User: The target is a bacterial RelE/ParE family toxin from a type II toxin-antitoxin system: MYRIKILPQAQKDLDRLQGKIFNAAKDEIVRLANNPRPYGALKLTNEDGYRVRIGSYRLLYRIDDKAKEVFIYRLKHRKEAYR

The starting binder is a nanobody: QVQLVESGGGLVQAGGSLRLSCAASGRTFSIDLMGWYRQAPGKQRELVAAIAPRDFPAYGDFVKGRFTISRGNAKNTVYLQMNSLSVEDTAVYYCAAEESDGVITVNLYAEDVDYWGQGTQVTVSS

The two are predicted to dock like this:
């Protein structure tokens, strides 16, 4: 059981979404509390974090297993995820 | 200092519905995450529902779509719509709130609750 925290930039990223993709993002974020490493989660090689797919978007987050916390730090369109 | 006051509890027949309300008063500016816990006799408190900013609801597993948490137009009031009630839903329902730490937290655990209400009794008769 992990505490899920949404960092300021990810809050701004979420505020740009609406409708179905916004709801899908919220659902995925809440699911990480039970399993922060679900199938389809990929550990990033260029930064400390993980990503999961939400449609055309990528949810980027860090895991602190000792504190049992997950930090959502970005939600980027797949075309922006490689910048 | 924040006070939480629940209302809307009472006696209802199985299959019926109730709507609980919780109003926060005092220094409510720092309150973002609010929700409901319940405690039946002889059991531990368990999460019913929580709601964070940006309309982030989360529900306990036993809810199974029967309950809906929502926030009023002013952010210091939350509601719990309870439908399809059964005898197993009989409990004291507590409003709960956690102070913001500068980021949005979307899930509410009992050990992290900063303020509890006095509780409102919900009794479901068969």
């Amino acid at each position: 059981m992990y505490r899920i925290k949404i960092l300021p930039q990810a809050q701004k990223d979420l505020d740009r979404l609406q409708g179905k993709i916004f709801n899908a993002a919220k659902d995925e974020i809440v699911r990480l509390a039970n399993n922060p490493r679900p199938y389809g989660a990929l550990k990033l090689t260029n930064e400390d974090g993980y990503r999961v797919r939400i449609g055309s978007y990528r949810l980027l987050y860090r895991i602190d297993d000792k504190a049992k916390e997950v930090f959502i730090y970005r939600l980027k369109h797949r075309k922006e995820a490689y910048r | 200092q924040v006070q939480l006051v629940e209302s809307g509890g009472g006696l209802v027949q199985a299959g019926g519905s109730l709507r609980l309300s919780c109003a926060a008063s005092g220094r409510t500016f720092s309150i973002d995450l609010m929700g409901w816990y319940r405690q039946a006799p002889g059991k531990q408190r368990e999460l019913v529902a929580a709601i964070a900013p940006r309309d982030f609801p989360a529900y306990g597993d036993f809810v199974k779509g029967r309950f809906t948490i929502s926030r009023g137009n002013a952010k210091n009031t939350v509601y719990l719509q309870m439908n399809s009630l059964s005898v197993e839903d009989t409990a004291v329902y507590y409003c709960a709130a956690e102070e913001s730490d500068g980021v949005i937290t979307v899930n509410l655990y009992a050990e992290d609750v900063d303020y509890w209400g006095q509780g409102t009794q919900v009794t479901v008769s068969s």

Where do they meet?

Reply: The site joins the toxin's N-terminal strand to helical residues including Gln11, Asp15, Lys26, Ile29 and Val30. The nanobody's CDR3 runs along the strand, with Ile104 and Val106 hydrogen bonding backbone to backbone with target Ile6 and Ile4, and acidic side chains meeting target Arg3 and Lys5. CDR2 faces the helices. Numbering is sequential along each chain, not by an antibody scheme.

All structures and binding changes here are computational predictions, not observations.

User: What happens with F56Y, P57L and I104A together?

Reply: Predicted affinity falls sharply. Binder Phe56 starts nestled among target Ile6, Lys26, Ile29 and Val30, Pro57 grazes Val30, and Ile104 lies against Ile6 and Gln11. The variant cannot be placed reliably, so its contacts are unknown. A hydroxyl in a greasy patch and a shortened side chain at 104 could both be costly. The starting sequence remains the working design.

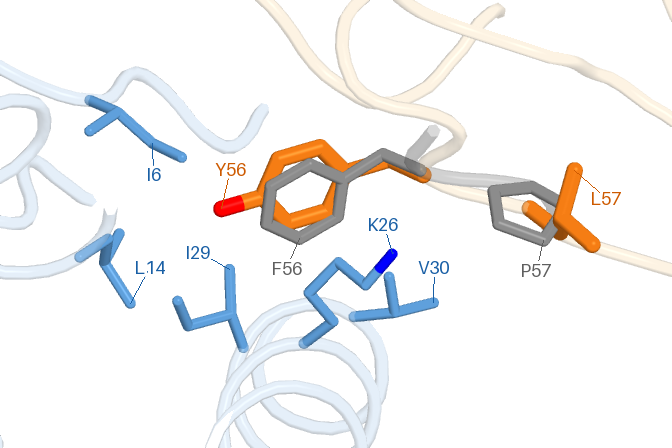
F56Y and P57L near target Ile6, Lys26 and Val30, with old side chains gray, new ones orange and target residues blue. Each close-up shows one of several predicted models, with close polar atoms joined by dashes; the discussion ignores those that don't recur across predictions.

User: What about N107A with Y109L, in CDR3?

Reply: This is expected to be a weaker binder. Binder Asn107 hydrogen bonds to the backbone of target Tyr2 and Ile4, while Tyr109 covers target Met1 through Arg3 and bonds to the Tyr2 backbone. Neither new side chain can hydrogen bond, but without a dependable structure the cause stays open.

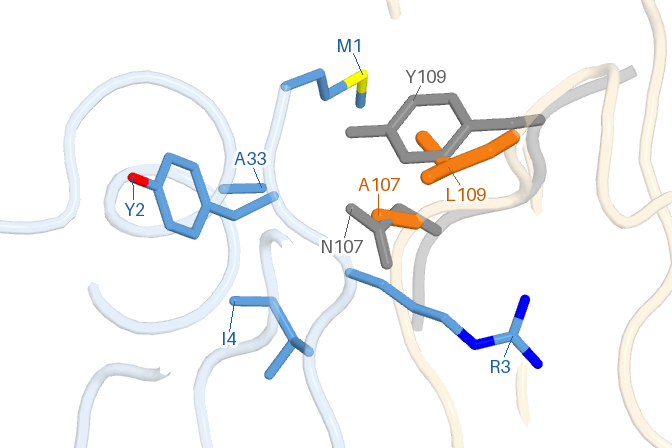
N107A and Y109L beside target Met1, Tyr2, Arg3 and Ile4.

User: And R54E, D101E and N107Y?

Reply: The step is predicted to be very damaging. Binder Arg54 forms a salt bridge with target Asp15, so glutamate there probably brings repulsion. The other changes lengthen Asp101, the partner of target Lys5, and put a bulky ring at 107 beside the target strand. No trustworthy arrangement emerges to separate these effects.

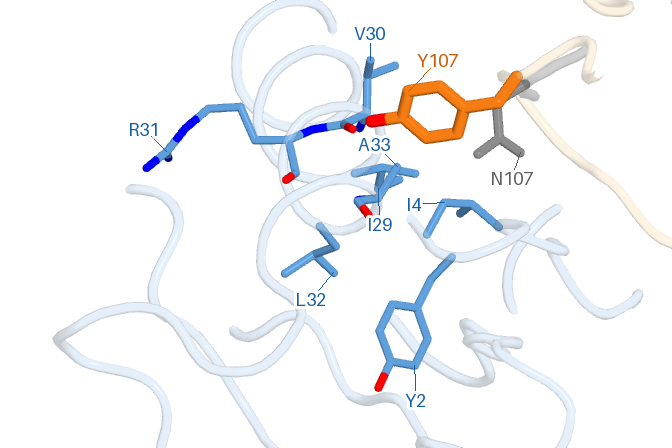
N107Y laid onto the working design's pose, near target Tyr2, Ile4 and Ala33.

User: How do D101L, V103A and D112E fare?

Reply: They are expected to hurt badly. Binder Asp101 and Val103 both meet target Lys5, through charge and nonpolar contact respectively. Leucine removes that charge, and alanine offers less surface. Glu112 keeps the charge that pairs Asp112 with target Arg3, but reaches farther. Where the new side chains settle is uncertain.

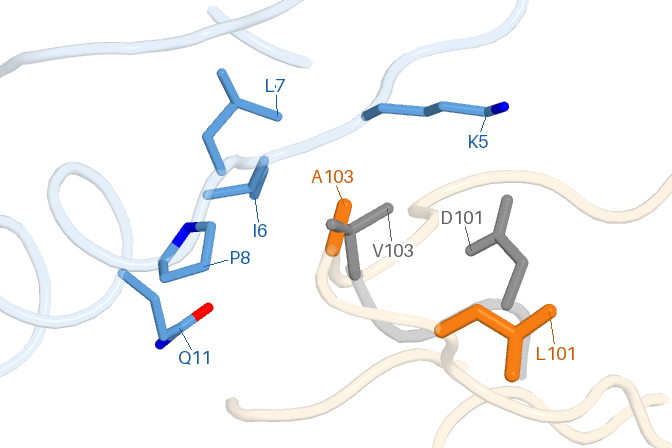
V103A and D101L around target Lys5, Leu7 and Pro8.

User: Suppose the changes are F56E and I104L.

Reply: Predicted affinity drops steeply, and the binding geometry is unresolved. Glutamate puts a charge where binder Phe56 meets mostly hydrocarbon, and shielding a charge from water is usually expensive. Leucine keeps position 104 hydrophobic, although its different branching might fit target Ile6 less well.

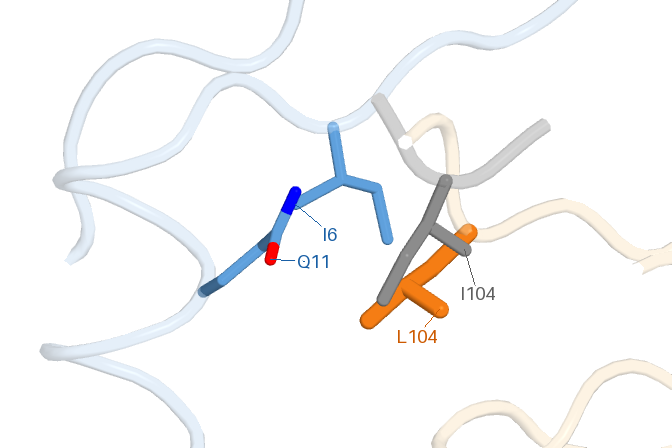
I104L overlaid on the working design's pose, with target Ile6 and Gln11.

User: What do F56I and V106L do?

Reply: The pair is predicted to be very harmful. Binder Phe56 and Val106 both touch target Ile6, and Val106 also rests against Ile4. The replacements stay hydrophobic, yet give no reliable complex. Perhaps the patch needs phenylalanine's broad, flat ring, though this step cannot assign blame.

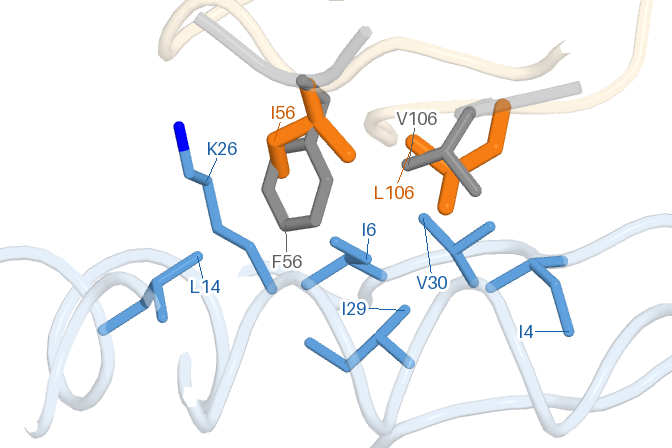
F56I and V106L among target Ile4, Ile6, Ile29 and Val30.

User: How about R54F with N107A?

Reply: This is expected to be a much weaker binder. Phenylalanine cannot keep the salt bridge to target Asp15, and alanine lacks the amide that reaches the target backbone. Those losses are plausible causes, but the variant's own contacts cannot be read.

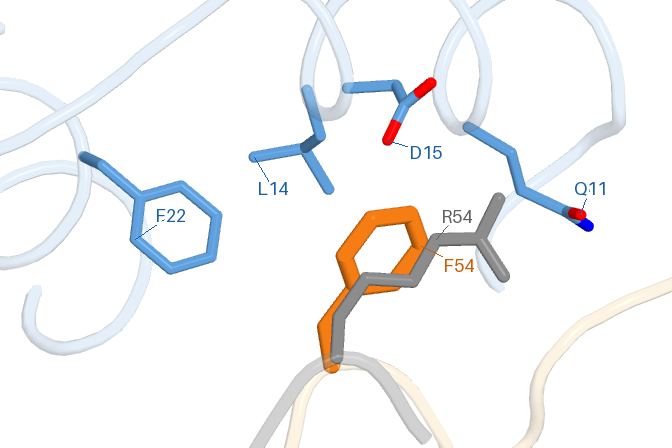
R54F near target Gln11, Leu14, Asp15 and Phe22.

User: And D101S with I104T?

Reply: Predicted affinity falls a long way, with no convincing placement on the toxin. Serine gives up the charge facing target Lys5. Threonine branches like isoleucine but is smaller and more polar, which probably suits target Ile6 poorly.

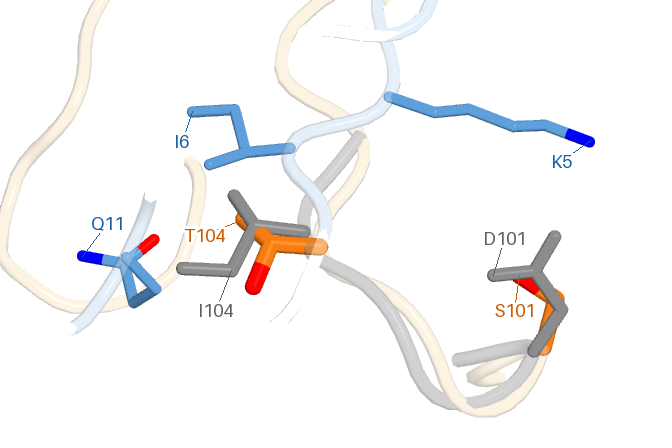
I104T and D101S beside target Lys5, Ile6 and Gln11.

User: What comes of V106L, Y109E and D112N?

Reply: This is expected to be a much stronger binder, and it becomes the working design. Binder Leu106 keeps the backbone bond and side-chain contact with target Ile4, but no longer touches Ile6. Glu109 lies against target Arg3, giving up tyrosine's contacts with Met1 and Tyr2. Asn112 stays against Arg3, with a hydrogen bond replacing the salt bridge. Elsewhere, the backbone of binder Gly102 gains a bond to target Gln11, while Asp101 loses its bridge to Lys5.

These contacts do not readily explain so large a gain. Since Leu106 is acceptable here, F56I looks the likelier problem in their earlier pairing.

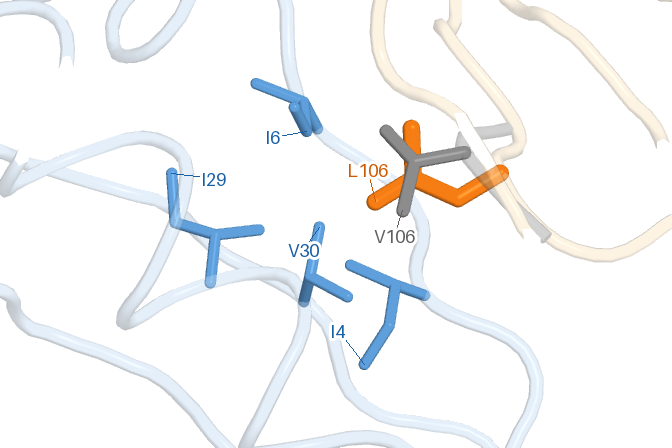
V106L with target Ile4, Ile6, Ile29 and Val30.

User: From there, what about I104R and N107E?

Reply: They are predicted to be severely damaging. Binder Ile104 sits against target Ile6 and Gln11, and Asn107 bonds to the Ile4 backbone. The new arrangement is unclear, but arginine brings charge to a largely nonpolar contact, and glutamate cannot donate a hydrogen bond as asparagine does.

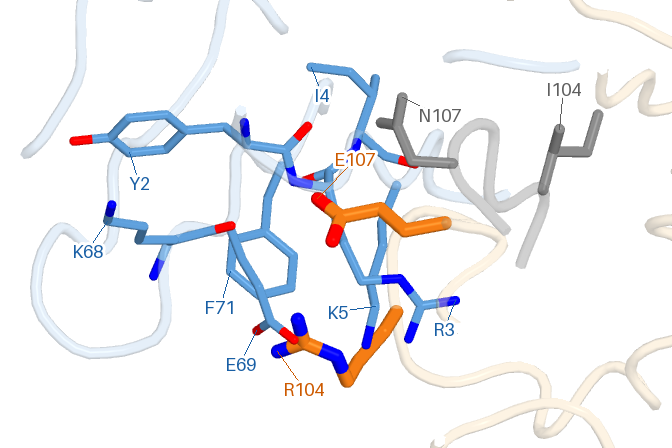
I104R and N107E placed on the working design's pose, near target Tyr2 through Lys5, Glu69 and Phe71.

User: And T105E with N107Y?

Reply: Predicted affinity falls heavily. Binder Thr105 only brushes the strand, whereas Glu105 forms a salt bridge with target Lys5. Tyr107 still touches target Arg3 but loses the hydrogen bonds to Arg3 and Ile4. Arg3 also trades its bridge with binder Glu98 for one with Glu109 and loses its packing against Asn112. The new charge pairs apparently cannot offset a disturbed fit along the strand.

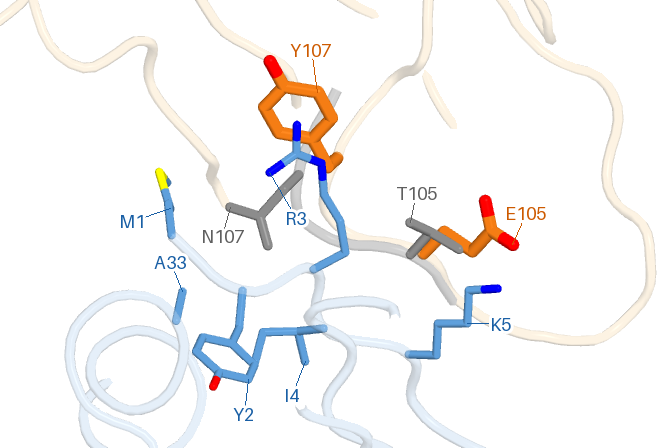
N107Y and T105E along target Met1 through Lys5.

User: What happens with E109W and N112W?

Reply: They are expected to hurt. Binder Trp109 spreads over target Met1, Tyr2 and Arg3, while Trp112 touches Arg3 without asparagine's hydrogen bond. Binder Asp101 regains its bridge to Lys5, and Gly102 loses its bond to Gln11. Covering more surface is not enough here, possibly because Arg3 prefers smaller neighbors or a polar partner at 112.

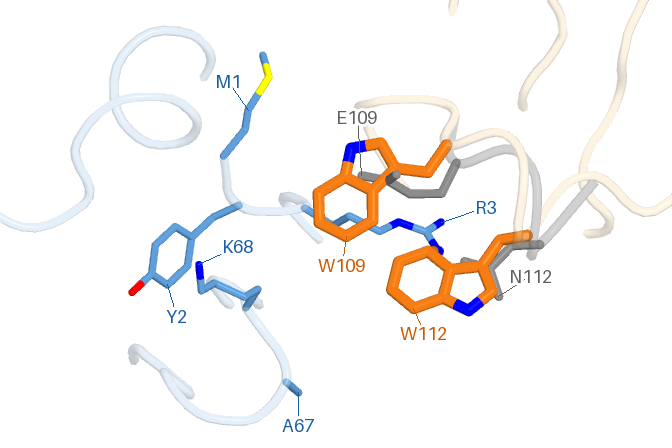
E109W and N112W around target Met1, Tyr2, Arg3 and Lys68.

User: How do F56Y and N107S turn out?

Reply: The result is expected to be a far weaker binder, with no settled position on the target. Binder Phe56 now touches target Leu14 as well as Ile6, Lys26, Ile29 and Val30, a setting that may not accommodate a hydroxyl. Serine may also be too short to reproduce Asn107's contacts with the strand.

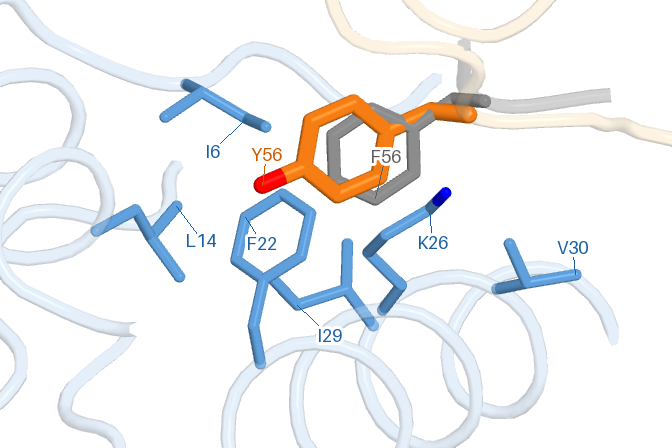
F56Y among target Ile6, Leu14, Phe22, Lys26 and Ile29.

User: What about P57A and A58V, in CDR2?

Reply: They are predicted to be helpful, and both join the working design. Binder Ala57 grazes target Val30 just as proline does. Val58 reaches target Met1, where alanine has no steady contact, and Thr105 settles against target Arg3. The added nonpolar contact may account for the gain, though removing proline could also let the loop adjust.

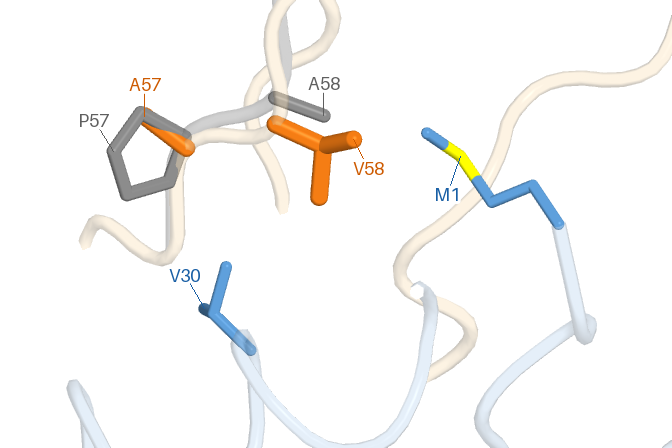
A58V and P57A with target Met1 and Val30.

User: And N107V with E109L?

Reply: Predicted affinity rises, so both changes are kept. Binder Val107 loses asparagine's bond to the target Tyr2 backbone, but retains contact with Met1 and Arg3 and its own backbone bond to Arg3. Leu109 rests against Arg3 as glutamate does. Farther along, binder Asp101 and Thr105 gain a salt bridge and a hydrogen bond to target Lys5, and Val103 reaches Pro8. Binder Gly102 lets go of Gln11, and Thr105 of Arg3.

So the amide at 107 is dispensable in this setting. Compact, branched valine may suit the strand pairing and help the loop settle.

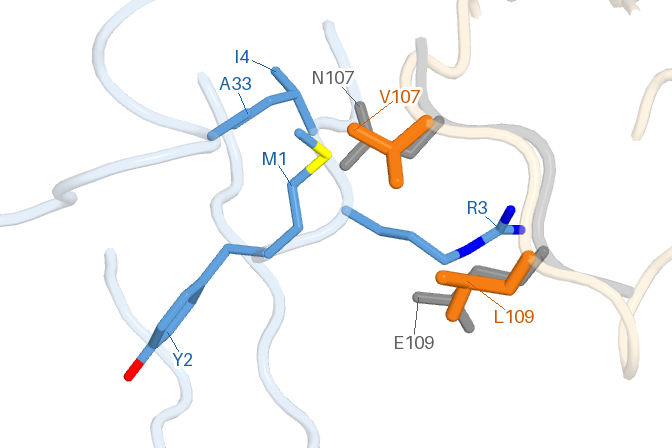
N107V and E109L beside target Met1, Arg3 and Ile4.

User: What do T105Q, L106Y and V107F do?

Reply: They are predicted to be highly damaging. Binder Thr105 bonds to target Lys5, Leu106 pairs with Ile4, and Val107 touches Met1 and Arg3. Larger side chains throughout this stretch may crowd the paired backbones, though there is no reliable structure to confirm it.

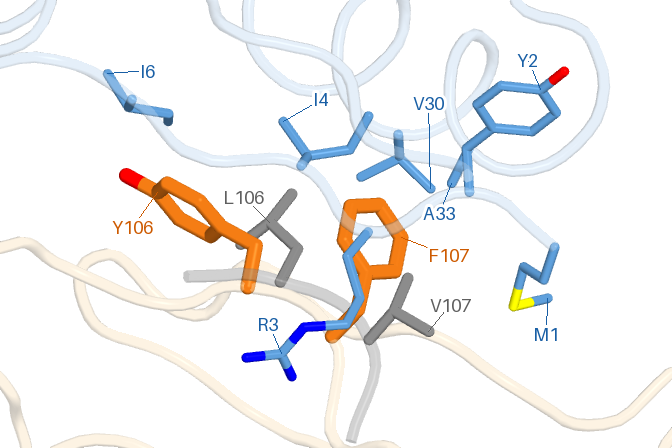
V107F and L106Y superimposed on the working design's pose, near target Met1, Ile4, Val30 and Ala33.

User: Which design comes out best overall?

Reply: The one carrying P57A, A58V, V106L, N107V, Y109L and D112N. It is expected to be a much stronger binder than the start, and its interface is modelled with confidence.

Its sequence is: QVQLVESGGGLVQAGGSLRLSCAASGRTFSIDLMGWYRQAPGKQRELVAAIAPRDFAVYGDFVKGRFTISRGNAKNTVYLQMNSLSVEDTAVYYCAAEESDGVITLVLLAENVDYWGQGTQVTVSS

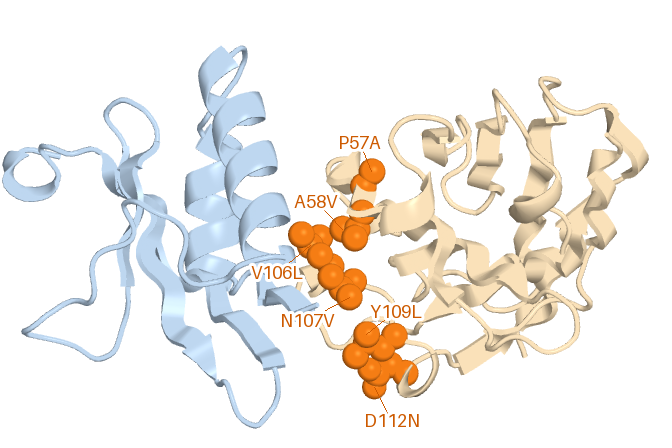
The whole final complex, with the target pale blue, the binder pale orange and side chains that differ from the start as orange spheres.

User: So what does this target want from a binder?

Reply: The predictions favor a CDR3 that pairs with the toxin's N-terminal strand through backbone bonds at 104 and 106, with aliphatic side chains along it: Val103, Ile104, Leu106 and Val107. In CDR2, they favor Phe56 in the hydrophobic patch between strand and helices, and Val58 against target Met1. Around this core, binder Arg54, Glu98 and Asp101 complement target Asp15, Arg3 and Lys5. Binder Thr105 also bonds to Lys5, while Leu109 and Asn112 flank Arg3 without needing a charge.

The predictions disfavor steps that replace Phe56, Ile104 or Arg54, put an aromatic, acidic or very small residue at 107, or place tryptophans at 109 and 112. Because every step combines changes, these preferences for single positions remain inferences.